# Tuning a minibinder against a PIN domain protein

The target is a PIN domain-containing protein from Verrucomicrobiota.

Target sequence: MNYADTSFIAAAYAVDTNTPEARRYMVEAEPRLPFTFLHWPEVAKALWSNHPTLAETVWDELKGALADGQTLYRPKLDADTVAQRAAGLMRHYAQRWPKLGAIDVMHVSAAVELGAKTFLSFDSRSYQRVLASTQNLQVWPVLTREEAAHLK

Starting binder: NDIIELMKRVEEKVKDDEEFEKEFEEIVQLAELQIGNIASLAKQAKRTDDEEEKKYLEKKIKEKTKKAKKDFKEHLEELEEKVDEKKKKQ

Predicted starting complex, target first:
Amino acid sequence: MNYADTSFIAAAYAVDTNTPEARRYMVEAEPRLPFTFLHWPEVAKALWSNHPTLAETVWDELKGALADGQTLYRPKLDADTVAQRAAGLMRHYAQRWPKLGAIDVMHVSAAVELGAKTFLSFDSRSYQRVLASTQNLQVWPVLTREEAAHLK
Amino acid sequence: NDIIELMKRVEEKVKDDEEFEKEFEEIVQLAELQIGNIASLAKQAKRTDDEEEKKYLEKKIKEKTKKAKKDFKEHLEELEEKVDEKKKKQ
């Protein structure tokens, strides 16, 4: 089972530098991605901040995908449970990785709670992808050399 | 066809304006994304053994194809209007 953060979903459903790679993954792996309470505001921000002219069209496409349930679905997921896991992870890693943000930790926590095996993210600037690796999630795309160094 | 002629006309009009060129490329990329989503549904429709699911998917493909064509045309027309308006103001 795959879990994607907002960077991957935005690339797969909108126009982004990573869109070709995201779309290739969608075609080849044919994942069915959970769309959580975390994704709603982040996707909206990405669309209306970066592509305001096209945002409404992309938003409609995303809602259509959720409605048909073929590539996106709304999982059964308790927000408080995710937040408590995220707090535990933050307590463990915040000092080691000061740039690790609360929402980044929430995404990894949601992935773990849903039983994901693969964590899809293009966000290599935060420690989110590195954190996912510590939680026994396979990160795609593969961790950069710089990211992998943080695991040692 | 009329959409291809529109696309070529708008592409020519946005040359040498970096902001409009970027918007044109984004419109094209969105259309490519919508086409890719339709192709994914077509692949699912070929693999399913459930006739009711197949009919549903084929109906969905028709709806999405019509929407993709409409969206592409509307976005190009909106961009052309912006370009034409800017040229009038000088």

All structures and changes in binding described here are predictions, not measurements.

## Where helices 2 and 3 meet the target

Trial 1 makes L30->A in the binder's helix 2, and predicted affinity falls. The leucine rests against target L54, T57 and V58, while the alanine variant cannot be placed reliably. A methyl group is probably too short to cover this largely nonpolar patch.

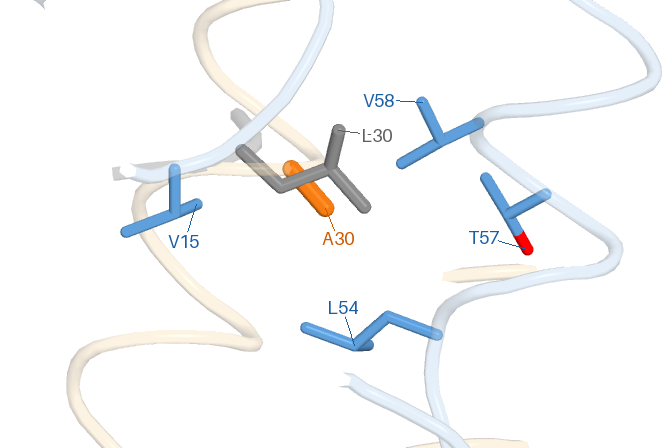
L30->A near target V15, L54, T57 and V58, with the old side chain gray, the new one orange and target residues blue. Here and below, any dashes link polar atoms that lie close in one sampled model; the text follows the consensus of the predictions, so the two can differ.

Trial 2, Q34->M in helix 2, gives a poorer predicted binder. The glutamine lies against target E61 and hydrogen bonds to it. Methionine is similar in size but cannot donate that bond, which may be why its binding mode is uncertain.

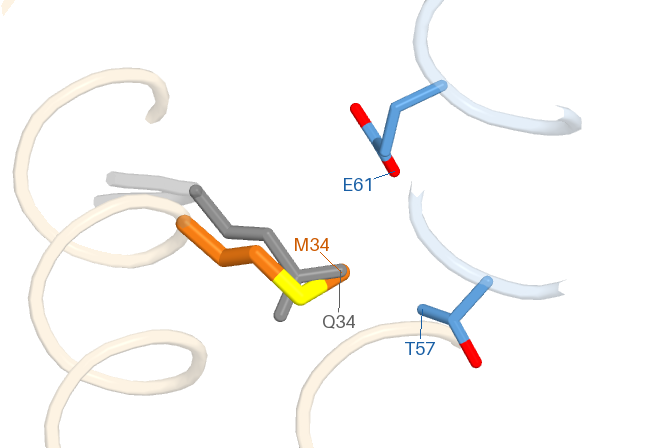
Q34->M near target T57 and E61.

In trial 3, L33->E in helix 2, predicted affinity falls steeply. The leucine nestles among target Y13, A14 and R23, with a backbone hydrogen bond to R23. No dependable complex emerges with glutamate, plausibly because burying a charge here is costly, even beside an arginine.

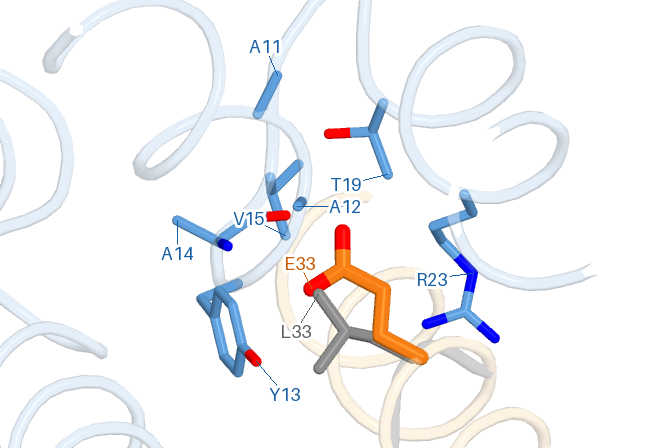
L33->E, overlaid on the earlier pose, near target Y13, A14, V15 and R23.

Trial 4 puts H75->P into helix 3 and is expected to hurt badly. The histidine touches target L54 and hydrogen bonds to T57. Proline cannot make that bond and tends to break helices, either of which could explain why this variant finds no settled position.

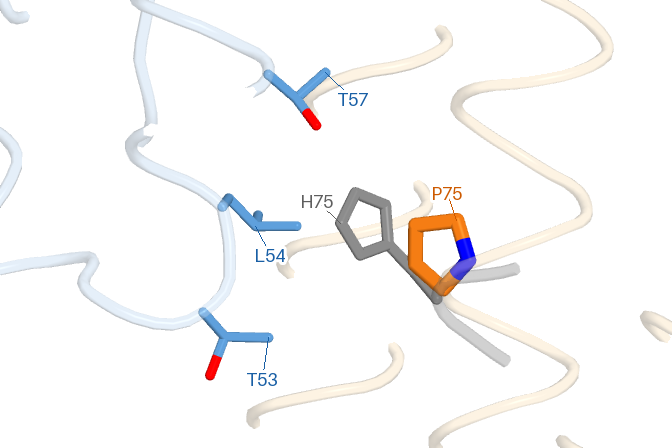
H75->P near target T53, L54 and T57.

Trial 5, Q29->I in helix 2, leaves predicted affinity about level. Both side chains lean on target V15, so that contact seems not to need an amide. Binder N37 and Q44 gain hydrogen bonds to target E61 and Q70 respectively, while binder L33 loses target A14. The mutation is not kept.

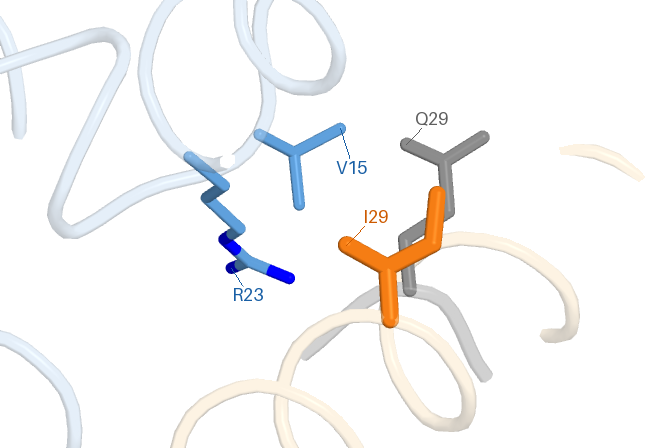
Q29->I near target V15 and R23.

Trial 6, H75->F, is expected to make little difference. Phenylalanine gives up the hydrogen bond to target T57 but lies across T53, L54 and T57, and other contacts come and go. A ring that packs here may be enough. The starting design remains the running best.

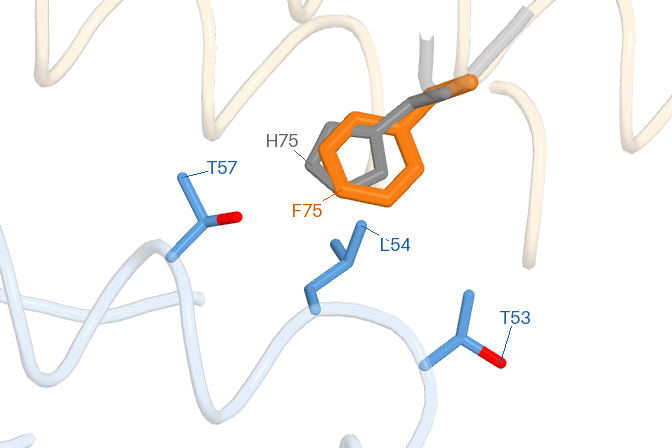
H75->F near target T53, L54 and T57.

Trial 7 combines Q29->V, Q34->D and Y56->K, producing a much poorer predicted binder. Originally Q29 meets target V15, Q34 bonds to target E61, and Y56 in helix 3 grazes target D68; the variant has no trustworthy placement. Aspartate could repel target E61, but the three effects cannot be separated.

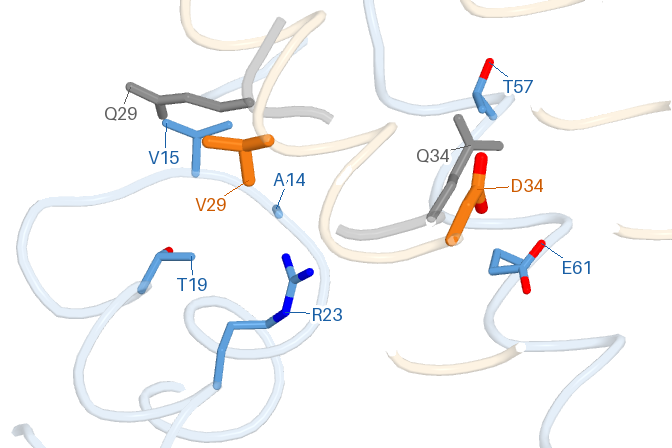
Q29->V and Q34->D near target V15, R23, T57 and E61.

## The nonpolar center and its neighbors

With trial 8, L33->I, predicted affinity rises sharply, and this becomes the running best. Isoleucine keeps target Y13, A14 and R23 and also reaches T19, although the backbone hydrogen bond is gone. Binder K67 gains contact with target D60. The two side chains are isomers, so the benefit probably comes from shape: branching nearer the backbone seems to fit this pocket.

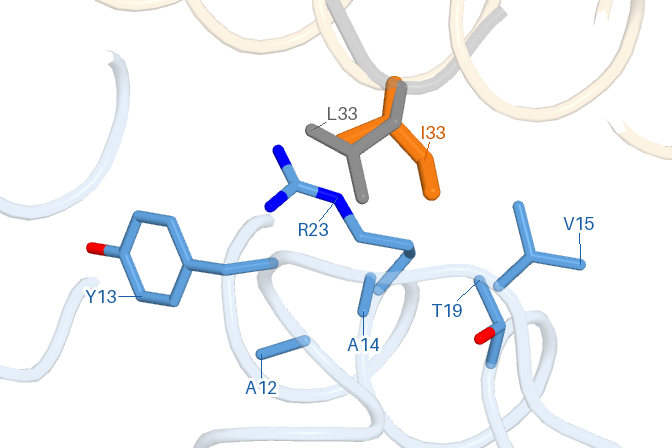
L33->I near target Y13, A14, T19 and R23.

Trial 9, D71->E in helix 3, is expected to hurt considerably. The aspartate sits against target T57, close to the like-charged E61. Glutamate only brushes T57, and binder K67 loses its contact with target D60 and its salt bridge to E61. The longer acid may disturb this cluster of charges.

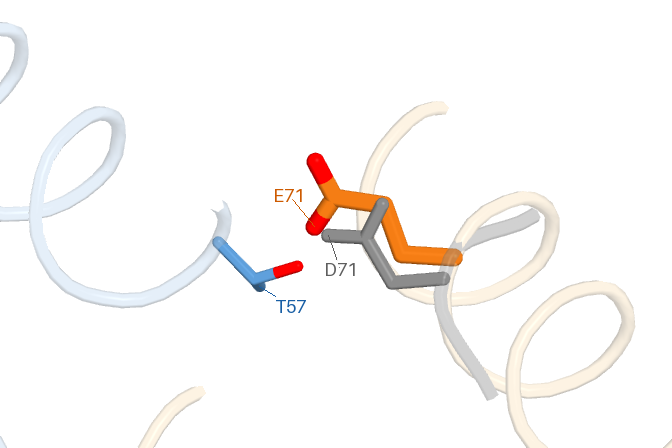
D71->E near target T57.

Trial 10 makes L30->H, R47->E and K64->E together, and predicted affinity falls a long way. Beforehand, L30 covers the patch around target L54, R47 in helix 2 pairs with target E30, and K64 in helix 3 pairs with target D68. Afterward the docking is uncertain. A polar ring on nonpolar surface could be responsible, as could acids facing acids.

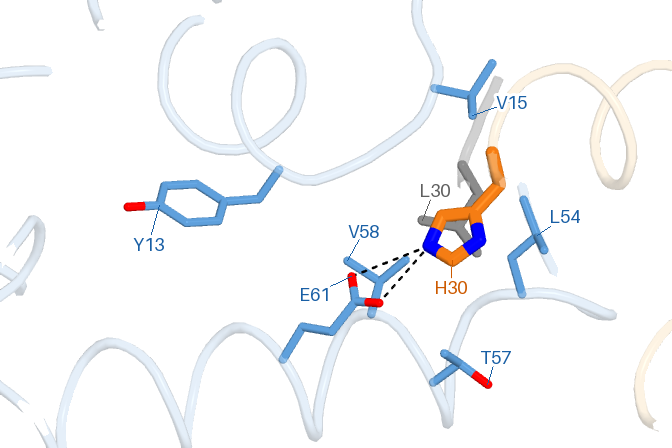
L30->H near target V15, L54, T57 and V58.

Trial 11, I33->W, yields a far poorer predicted binder. Isoleucine fits among target Y13, A14, T19 and R23, whereas tryptophan leaves no convincing arrangement. Its double ring is probably too bulky for the pocket.

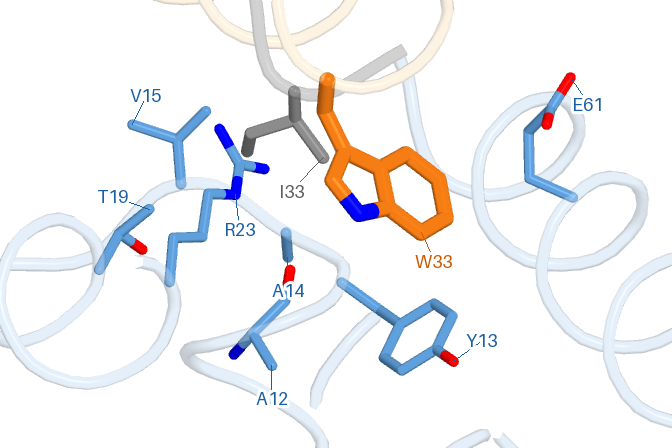
I33->W near target Y13, A14, T19 and R23.

In trial 12, L30->F, predicted affinity falls heavily. Phenylalanine retains target L54, T57 and V58 and adds V15, and nearby binder residues gain contacts with target H51 and T53. However, binder I33 loses target Y13, A14 and T19. The ring seems to pry I33 from its pocket, at a cost the new contacts do not repay.

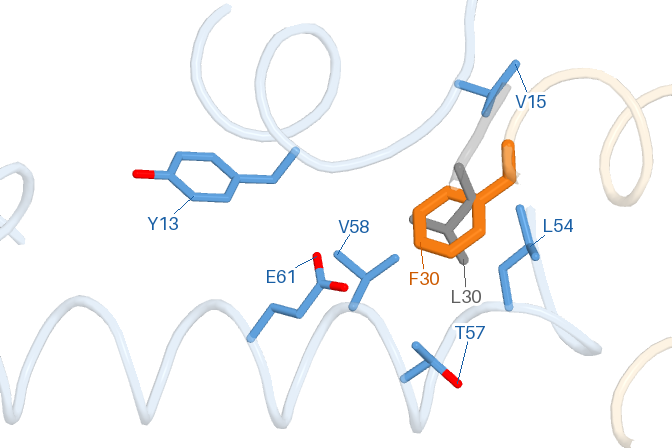
L30->F near target V15, L54, T57 and V58.

Trial 13, L30->Y, is also expected to hurt. Tyrosine touches the same residues as phenylalanine, and the binder shifts, with E26 leaving target V15 and I33 leaving target Y13 and A14. Taken with the alanine result, this suggests that position 30 suits a medium-sized nonpolar side chain.

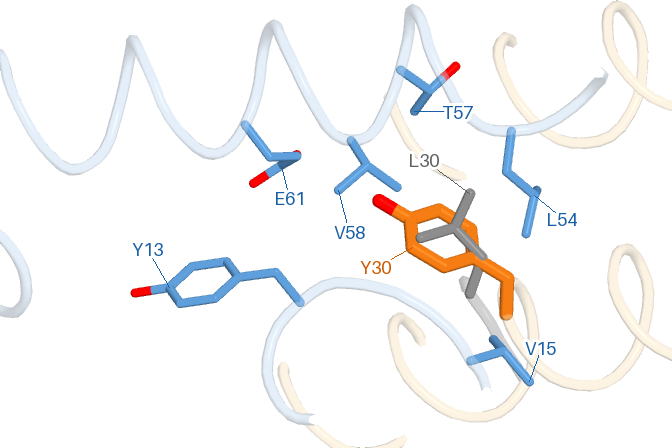
L30->Y near target V15, L54, T57 and V58.

## The edges of the interface

Trial 14, S40->L in helix 2, gives a better predicted binder and a new running best. Serine has no lasting contact, while leucine lightly touches target R23, M26, V27 and T71. Binder I33 adds target V15, and binder Q44 loosens from target Q70. Covering more nonpolar surface plausibly explains the gain.

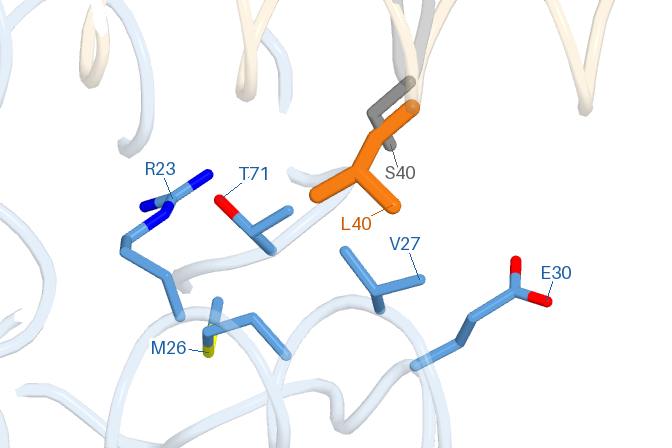
S40->L near target R23, M26, V27 and T71.

Trial 15 brings Q44->K in helix 2 together with K60->I and K64->R in helix 3. Predicted affinity rises, and all three join the running best. Where Q44 only skimmed target Q70, lysine lies against it and hydrogen bonds to its backbone. Position 60, previously without a steady partner, just reaches target D68. R64 preserves the salt bridge to target D68 while packing against target G64 and bonding to its backbone. This trial alone cannot assign the credit.

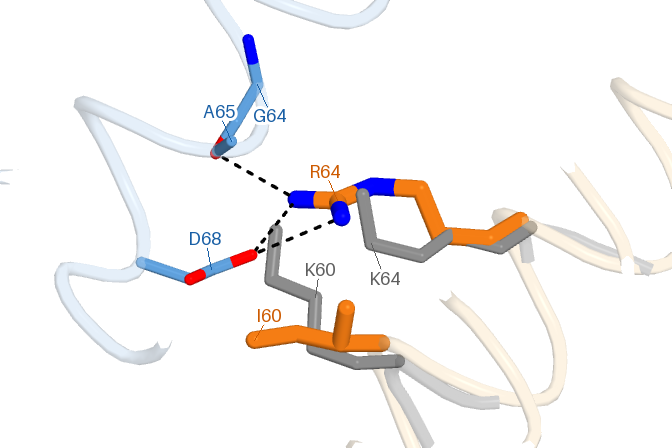
K64->R and K60->I near target G64, A65 and D68.

Trial 16, R47->S, leaves predicted affinity essentially unchanged and is not carried forward. Serine gives up the salt bridge to target E30, binder K67 switches its own from target E61 to D60, and binder E26 loses a hydrogen bond to target H51. The R47 bridge looks dispensable, perhaps because binder K43 also pairs with target E30.

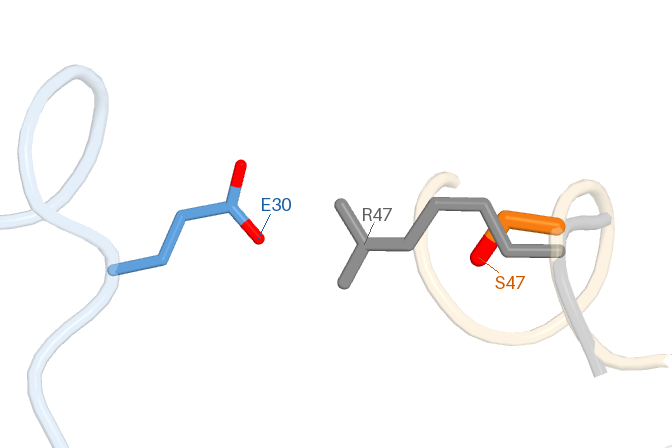
R47->S near target E30.

Trial 17, the reversion R64->K, gives a comparable predicted binder, so R64 stays. Lysine holds the salt bridge to target D68 but lets go of G64, and binder K44 loses its packing against target Q70. Arginine's extra contacts thus appear to add little, pointing to K44, I60 or both for the gain in trial 15.

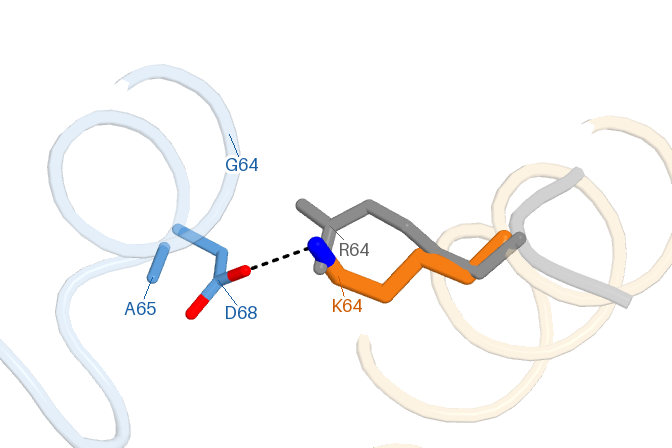
R64->K near target G64, A65 and D68.

Trial 18 combines E23->S in helix 2 with Y56->N and H75->Y, and is expected to hurt greatly. Position 23 loses a faint touch on target T53, and position 56 trades packing against target D68 for a glancing contact with Q70. Y75 keeps histidine's contacts and adds a hydrogen bond to the backbone of target T53. Elsewhere, binder L30 loses target T57, I33 loses target R23, and E26 loses its bond to target H51. These losses may matter, but no single mutation can be blamed.

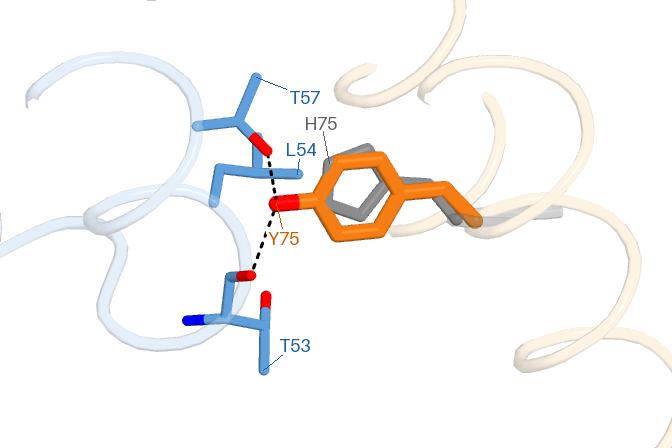
H75->Y near target T53, L54 and T57.

## The interface as a whole

The best design overall comes from trial 15. It carries L33->I, S40->L, Q44->K, K60->I and K64->R, and is a far better predicted binder than the start.

Final binder: NDIIELMKRVEEKVKDDEEFEKEFEEIVQLAEIQIGNIALLAKKAKRTDDEEEKKYLEKIIKERTKKAKKDFKEHLEELEEKVDEKKKKQ

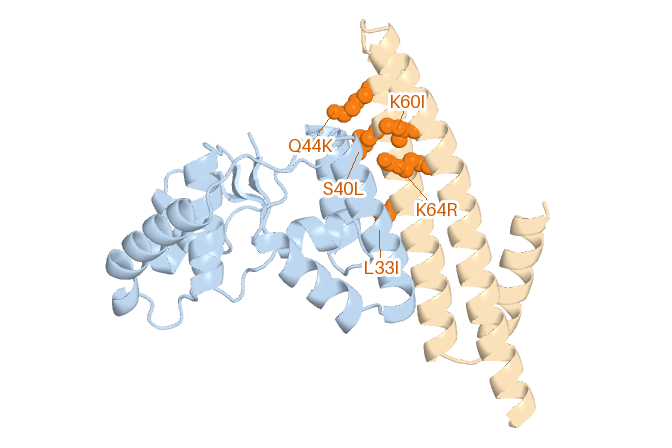
The final complex, with the target pale blue, the binder pale orange and side chains that differ from the start as orange spheres.

The predictions favor medium-sized aliphatic side chains at the center: isoleucine at binder position 33, among target Y13, A14, V15, T19 and R23, and leucine at position 30, over target L54, T57 and V58. Around target T57 and E61, they favor glutamine at binder position 34 and the short aspartate at 71, with histidine or phenylalanine at 75.

At the edge, they favor leucine at position 40, by target M26, and the combination of binder K44 and I60, near target Q70 and D68. Either lysine or arginine at 64 can pair with target D68, while positions 29 and 47 tolerate isoleucine and serine respectively.

The predictions argue against alanine or aromatic rings at binder position 30, glutamate or tryptophan at 33, methionine at 34, a longer acid at 71 and proline at 75. Added contacts appear not to pay when they draw I33 away from its pocket.